# Side-chain swaps in an antibody Fv against Azospirillum excisionase

The target is excisionase from Azospirillum, or one domain of it: MHSQSHPICVTIKDAVKMIGVGNTKFHELLNSGEIEAVKSGRQTLVLTSSLHKYVENLPRRPIKG

The starting antibody Fv, numbered sequentially along each chain: VH: QVQLVQSGAEVKKPGSSVKVSCKASGGTIRYGHISWVRQAPGQGLEWMGWINPEFRTTNYAQKFQGRVIITADESSNTAYMELNSLKSEDTAVYYCAKQFLVIVTSFIAKLNDYLEIWGQGTMVTVSS VL: DIVLTQTPLSLPVSLGDQASISCRSSQSLVDSDGDNDLHWYLQKPGQSPKLLIYKASNRESGVPDRFSGSGSGTDFTLKISRVEAEDLGVYFCSQTADPLTTTFGAGTKLELK

Predicted starting complex, target first:
């Protein structure tokens, strides 16, 4: 049995809610290429793999206690 | 079908903290959001914040910023809400609720941002 | 901040009456997908809230068709065509149009005269 694995995409609206950034910041991340999107017709779809990469690469700051 | 079961009632003194658990069964907490909502006696519903366990991201209502910590443990399939510096005004029933991430086509998912499944609630009483 | 104003706050009814509950938003609740991000919940006495209507007009599974939601933008209405005893409780509207937050209306208590 083969499971078919495809890249999973979400709209910009949903991506914003999933990673908890505001619209302005999210569009900056798209424009800089830190978050990757594709076109499907006229719709812009955000690759969830790029959301994972972005979050995993955020700078860590020391937490005291 | 997903169910959310919360920890039992608590009685706390002012200035202390409480940590309420919300265990899911019948599905993973990893995808979508777990929100926390409270209701003081005889009052309406007040959203406190959510966690997305997949991305380990949180967002809190301004009123609770700095006092609330929402966490999730995927291995136990449990979300937690900790509220610090308790006051008598924090006496309320605390609910967790699930927002689902659903597949709508072969490669597109959608985050349903409404609170589809709710826990039974946890009464937290803050009194001297 | 998006403010939701519910009217009335208390709605006395007789069983079999039609009931109508309003939720007005300080800002448009239309999202970038064209959906109205306004939802309705019922909290029966002693119970957790339960989803009734999502995205202004869609009934959740298991909700009787006597419940209907309507409206768009800033003005929304929940109607019950014939109130039954099991419909008594507090109705809350909620918005998720703000990308990061959720808010609730103050609630409308549907109660017997």
């Amino acid at each position: 049995m083969h499971s078919q694995s495809h890249p999973i995409c979400v709209t910009i609206k949903d991506a914003v809610k999933m990673i908890g950034v505001g619209n302005t910041k999210f569009h900056e991340l798209l424009n800089s290429g830190e978050i990757e999107a594709v076109k499907s017709g006229r719709q812009t779809l955000v690759l969830t793999s790029s959301l994972h990469k972005y979050v995993e690469n955020l700078p860590r700051r020391p937490i005291k206690g | 079908q997903v169910q959310l079961v919360q920890s039992g009632a608590e009685v706390k003194k002012p200035g202390s903290s409480v940590k309420v658990s919300c265990k899911a069964s019948g599905g993973t907490i990893r995808y979508g959001h777990i929100s926390w909502v409270r209701q003081a006696p005889g009052q309406g519903l007040e959203w406190m914040g959510w966690i997305n366990p997949e991305f380990r991201t949180t967002n809190y209502a301004q009123k609770f910023q700095g006092r609330v910590i929402i966490t999730a443990d995927e291995s136990s399939n449990t979300a937690y809400m900790e509220l610090n510096s308790l006051k008598s005004e924090d006496t309320a029933v605390y609910y967790c609720a699930k927002q689902f991430l659903v597949i709508v086509t072969s490669f597109i998912a959608k985050l349903n941002d409404y609170l589809e499944i709710w826990g039974q609630g946890t009464m937290v009483t803050v009194s001297s | 901040d998006i403010v939701l104003t519910q009217t009335p706050l208390s709605l006395p009814v007789s069983l079999g009456d039609q009931a109508s509950i309003s939720c007005r938003s300080s800002q448009s609740l239309v999202d970038s997908d064209g959906d109205n991000d306004l939802h309705w919940y019922l909290q029966k006495p002693g119970q957790s809230p339960k989803l009734l209507i999502y995205k202004a007009s869609n009934r959740e599974s298991g909700v009787p068709d006597r419940f209907s939601g309507s409206g768009s933008g800033t003005d929304f209405t929940l109607k019950i065509s014939r109130v039954e005893a099991e419909d008594l409780g507090v109705y809350f509207c909620s918005q998720t149009a703000d990308p990061l937050t959720t808010t609730f209306g103050a609630g409308t208590k549907l109660e017997l005269k």

All structures and outcomes here are computed predictions, not experimental measurements.

## Round 1

Does heavy-chain W to F at position 50 give a tighter predicted hold on the target? Seemingly not; the grip loosens, and the swap is dropped.

In CDR-H2, W50 rests against the target's K17 and G20. With F, no reliable binding arrangement emerges. The smaller ring may cover this end of the target helix too poorly.

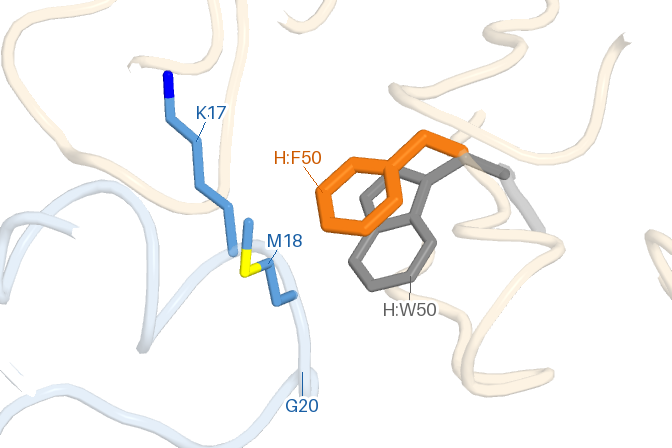
Heavy-chain W to F at position 50 near target K17, M18 and G20, with the old side chain gray, the new one orange and the target blue. Dashes in these pictures mark polar contacts in a single prediction; the text follows the consensus of the predictions, so the two can differ.

## Round 2

In the model, does heavy-chain H to N at position 33 tighten or loosen the complex? It tightens it, and the swap is kept.

In CDR-H1, N gives up the ring's packing on target K17 but still hydrogen-bonds to its backbone. Heavy-chain N52 now meets target M18, and heavy-chain F55 reaches target V55. The smaller polar group may let its neighbors settle closer.

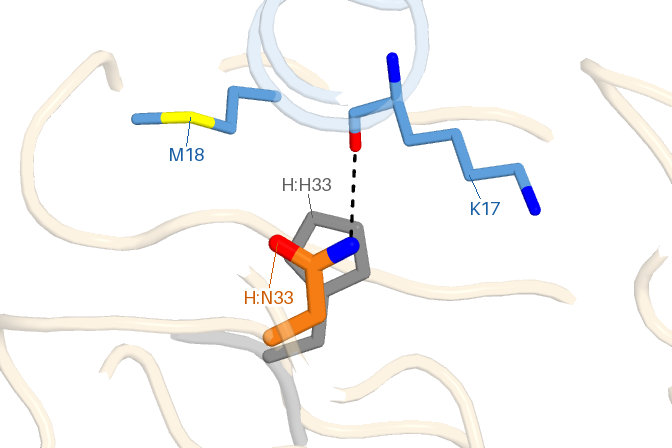
Heavy-chain H to N at position 33, with target K17 and M18.

## Round 3

Would you agree that heavy-chain F to W at position 107, with L to Q at position 111, improves on the best design so far? Disagree; predicted binding is far worse, and both are dropped.

Both CDR-H3 positions keep their backbone hydrogen bonds, to target C9 and D14 respectively. However, W loses F's contact with target P7, and Q loses L's with target K17. Light-chain T96 also stops bonding to that lysine. Polar Q may cover the lysine's carbon chain poorly, but either swap could be responsible.

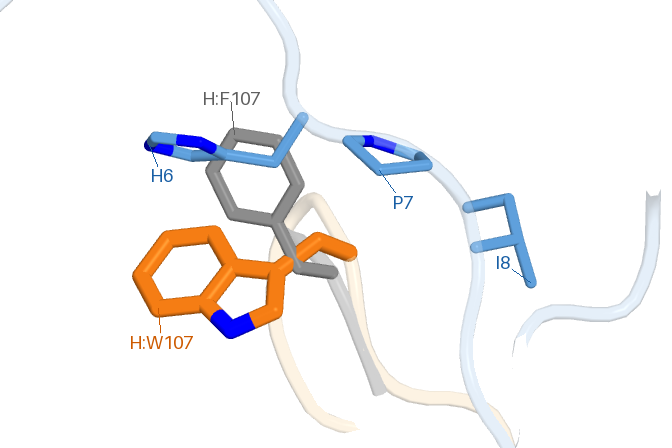
Heavy-chain F to W at position 107, with target H6, P7 and I8.

## Round 4

Is predicted binding preserved, improved or reduced by heavy-chain N to L at position 52 plus light-chain D to W at position 31? Greatly reduced; neither is kept.

L still touches target M18. In CDR-L1, W lies against target K13 but cannot form D's salt bridge. The antibody shifts, gaining contacts with target H6, P7 and I8 while losing some with K17, I19 and G20. The new contacts apparently do not compensate.

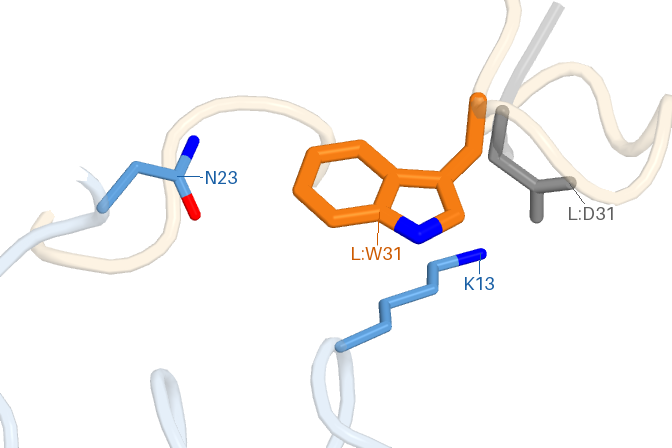
Light-chain D to W at position 31, with target K13 and N23.

## Round 5

Is heavy-chain F to V at position 55, with S to V at position 106, a predicted gain or loss? Seemingly a large loss, so both are discarded.

In CDR-H2, F55 spans a largely hydrophobic target patch: M18, I19, L51, H52 and V55. Valine misses I19 and V55 there, and heavy-chain L101 loses target M18. Position 106 only grazes target I8 either way. Underfilling the patch is the likelier cause.

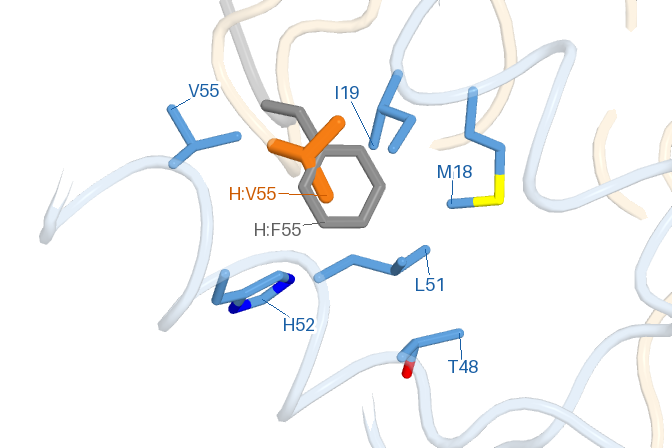
Heavy-chain F to V at position 55, with target M18, I19, L51, H52 and V55.

## Round 6

Do heavy-chain F to D at position 100 and light-chain P to D at position 99 tighten the modelled grip? Seemingly yes, and both carry forward.

Heavy-chain position 100 makes no lasting target contact either way. In CDR-L3, P only brushes target V16, K17 and N23, whereas D hydrogen-bonds to the N23 backbone. Neighboring light-chain L100 also gains target V16. The new bond is a plausible explanation, though neither swap is tested alone.

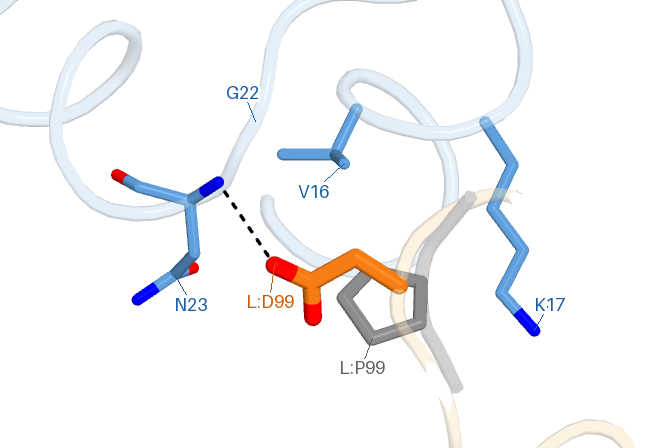
Light-chain P to D at position 99, with target V16, K17, G22 and N23.

## Round 7

Do heavy-chain L to A at position 111 and light-chain L to G at position 100 tighten or loosen the modelled complex? They loosen it sharply and are dropped.

The heavy-chain leucine covers target D14 and K17, and the light-chain one covers V16, G20 and V21. Without them, the model finds no dependable placement, probably because too much nonpolar surface is removed.

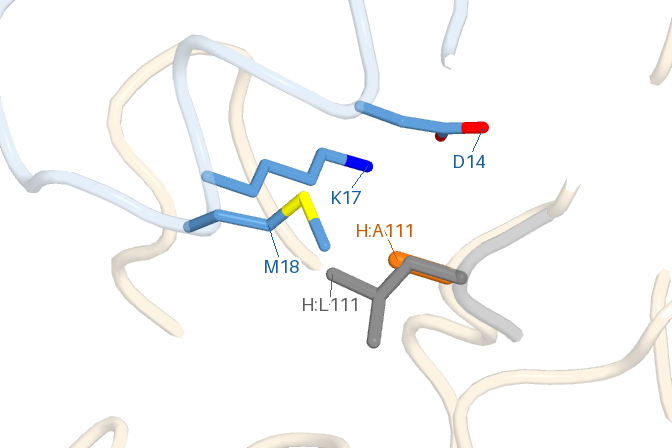
Heavy-chain L to A at position 111, with target D14, K17 and M18.

## Round 8

Would you agree that heavy-chain F to L at both positions 55 and 107 makes a better binder? Disagree; it is predicted to be about equal, and neither is adopted.

L55 loses target I19 but retains M18, L51 and H52. L107 keeps the backbone bond to target C9. Neither ring seems essential. Valine at position 55 also lost I19, so leucine's greater bulk may matter more than that contact.

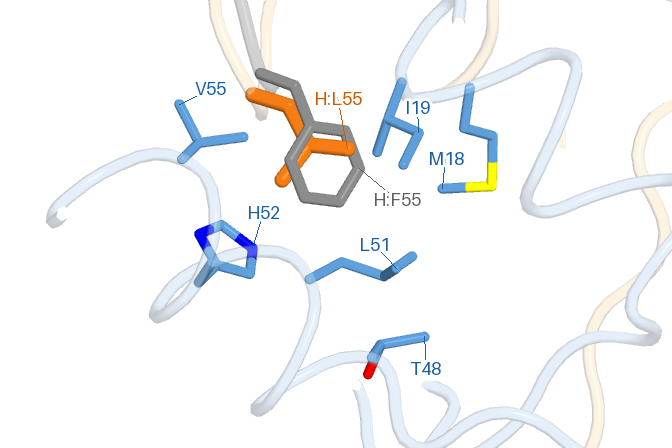
Heavy-chain F to L at position 55, with target M18, I19, L51 and H52.

## Round 9

Is predicted binding preserved, improved or reduced by heavy-chain N to T at position 59 plus I to V at position 108? Improved; both join the best design so far.

T59 grazes target G20, where N made no lasting contact. V108 only skims target C9 and L45, whereas I packed against L45. Any benefit seems indirect: heavy-chain W50 loses target G20 but hydrogen-bonds to the K17 backbone, while heavy-chain D113 and light-chain D98 also gain contacts with that lysine.

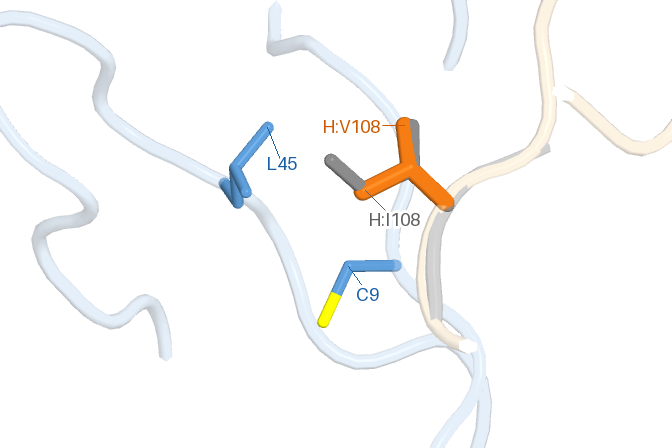
Heavy-chain I to V at position 108, with target C9 and L45.

## Round 10

Is light-chain D to L at position 37, with T to I at position 102, a predicted gain or loss? Seemingly a wash, and neither is kept.

Position 37 hardly reaches target K13 in either form, and position 102 stays clear of the target. The added hydrophobic groups apparently have little to lie against.

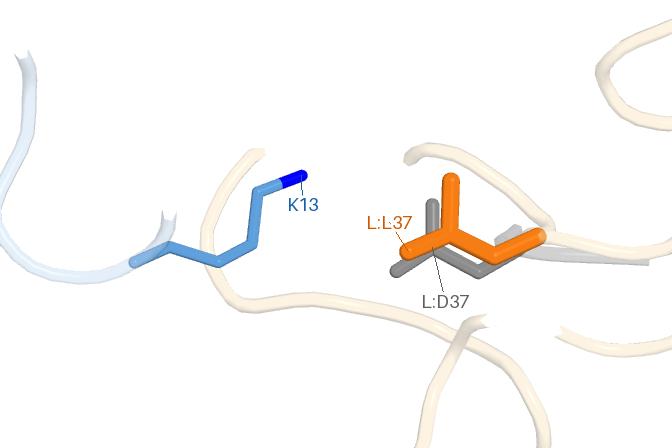
Light-chain D to L at position 37, with target K13.

## Round 11

Do heavy-chain I to V at position 34 and L to P at position 115 strengthen the predicted hold? Seemingly not; it stays similar, and both are set aside.

These CDR-H1 and CDR-H3 positions make no lasting target contact before or after. As in round 10, heavy-chain D113 slips off target K17 and nears the like-charged D14, with little apparent cost.

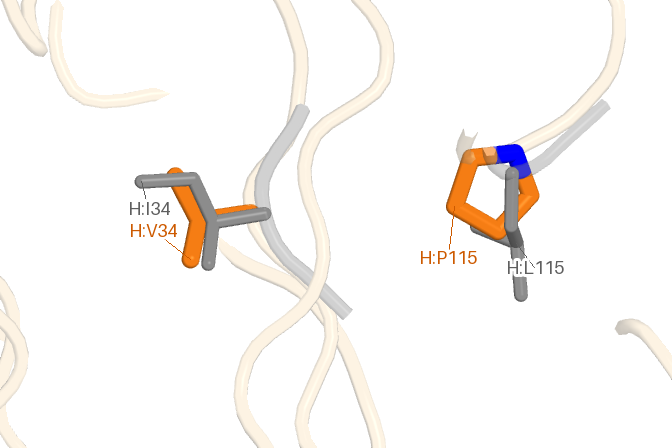
Heavy-chain I to V at position 34 and L to P at position 115, with no target residue close enough to draw.

## Round 12

Do heavy-chain L to Y at position 111 and D to P at position 113 tighten or loosen the modelled complex? They loosen it and are dropped.

Y keeps target D14 but trades K17 for M18. P abandons D's salt bridge to target K13 and its packing on K17. Heavy-chain W50 also loses its bond to K17. Weaker engagement of both lysines may explain the result, and proline could also distort CDR-H3.

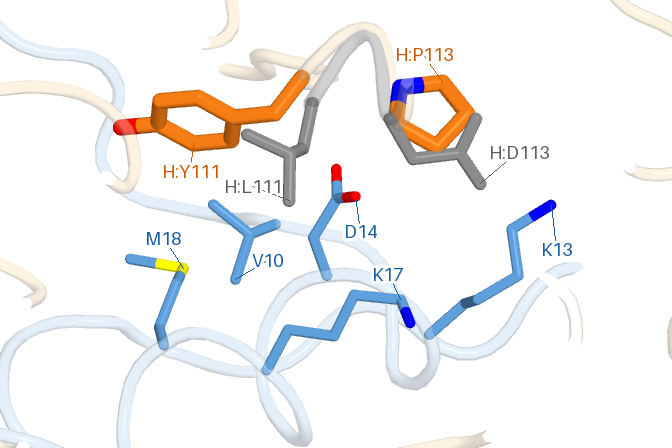
Heavy-chain L to Y at position 111 and D to P at position 113, with target K13, D14, K17 and M18.

## Round 13

Would you agree that heavy-chain F to H at position 55, with L to N at position 111, binds better? Disagree; it is predicted to be far worse, and both are discarded.

No trustworthy complex is modelled. Polar groups replace hydrophobic ones over the target's M18, I19 and L51 patch and beside K17. Burying them is probably costly, though their shares cannot be separated.

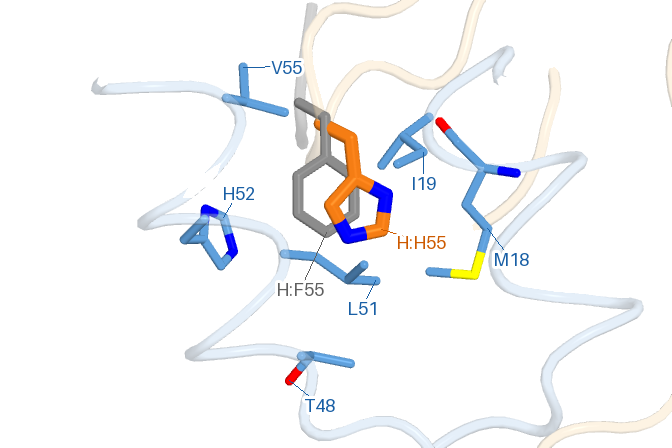
Heavy-chain F to H at position 55, laid onto the earlier design's pose, with target M18, I19, L51 and H52.

## Round 14

Is predicted binding preserved, improved or reduced by light-chain L to S at position 100? Reduced, so L stays.

L covers target V16, G20, V21 and G22, where a helix gives way to a loop. Small, polar S holds none of them, and light-chain D98 and D99 lose contacts too. This lone swap suggests a need for nonpolar bulk, consistent with round 7.

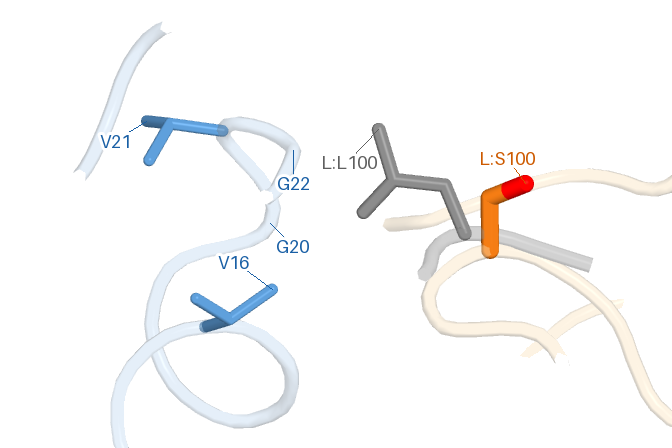
Light-chain L to S at position 100, with target V16, G20, V21 and G22.

## Round 15

Is light-chain D to W at position 31, by itself, a predicted gain or loss? Seemingly neither, and D stays.

W still lies against target K13. That lysine loses its salt bridges to light-chain D31 and heavy-chain D113 but gains one to light-chain D33, which may compensate. Round 4's loss therefore more likely came from heavy-chain L52 or the combination, although the surrounding design has since changed.

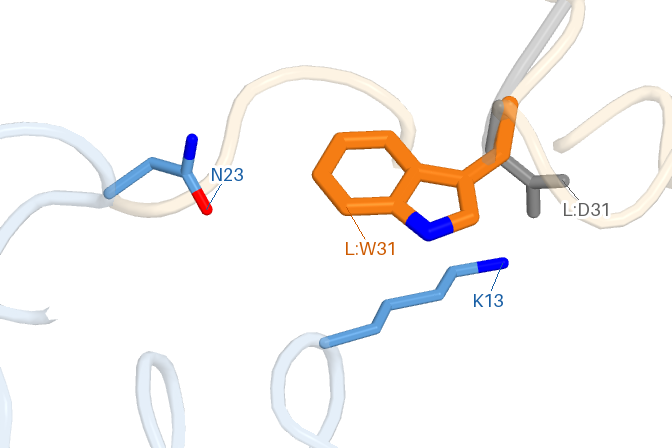
Light-chain D to W at position 31, with target K13 and N23.

## What the target wants

The best design overall comes from round 9: VH: QVQLVQSGAEVKKPGSSVKVSCKASGGTIRYGNISWVRQAPGQGLEWMGWINPEFRTTTYAQKFQGRVIITADESSNTAYMELNSLKSEDTAVYYCAKQDLVIVTSFVAKLNDYLEIWGQGTMVTVSS VL: DIVLTQTPLSLPVSLGDQASISCRSSQSLVDSDGDNDLHWYLQKPGQSPKLLIYKASNRESGVPDRFSGSGSGTDFTLKISRVEAEDLGVYFCSQTADDLTTTFGAGTKLELK

It carries heavy-chain H to N at position 33, N to T at 59, F to D at 100 and I to V at 108, plus light-chain P to D at 99. It is predicted to bind far better than the start, with a confidently modelled interface.

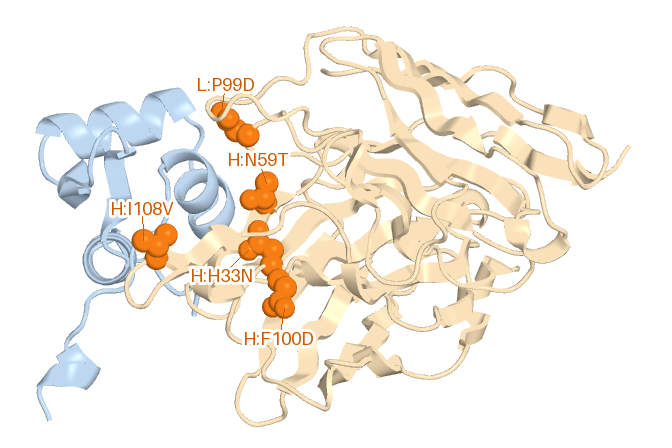
The final complex, with the target pale blue, the binder pale orange and side chains that differ from the start as orange spheres.

The predictions favor surrounding target K17. Heavy-chain N33 and W50 hydrogen-bond to its backbone, while heavy-chain W50 and L111 pack against it. They also favor substantial hydrophobic side chains on nearby patches: F or L at heavy-chain position 55 for target M18, L51 and H52, and L at light-chain position 100 for target V16 and G20 to G22.

Around these, the favored design offers acidic partners to target K13, though the particular partner seems flexible. Light-chain D99 bonds to the backbone of target N23, and heavy-chain positions 107 and 109 pair backbone to backbone with target C9.

The predictions argue against shrinking heavy-chain W50 or light-chain L100. With less certainty, since these swaps came in pairs, they also disfavor small or polar residues at heavy-chain position 55 and replacing heavy-chain L111.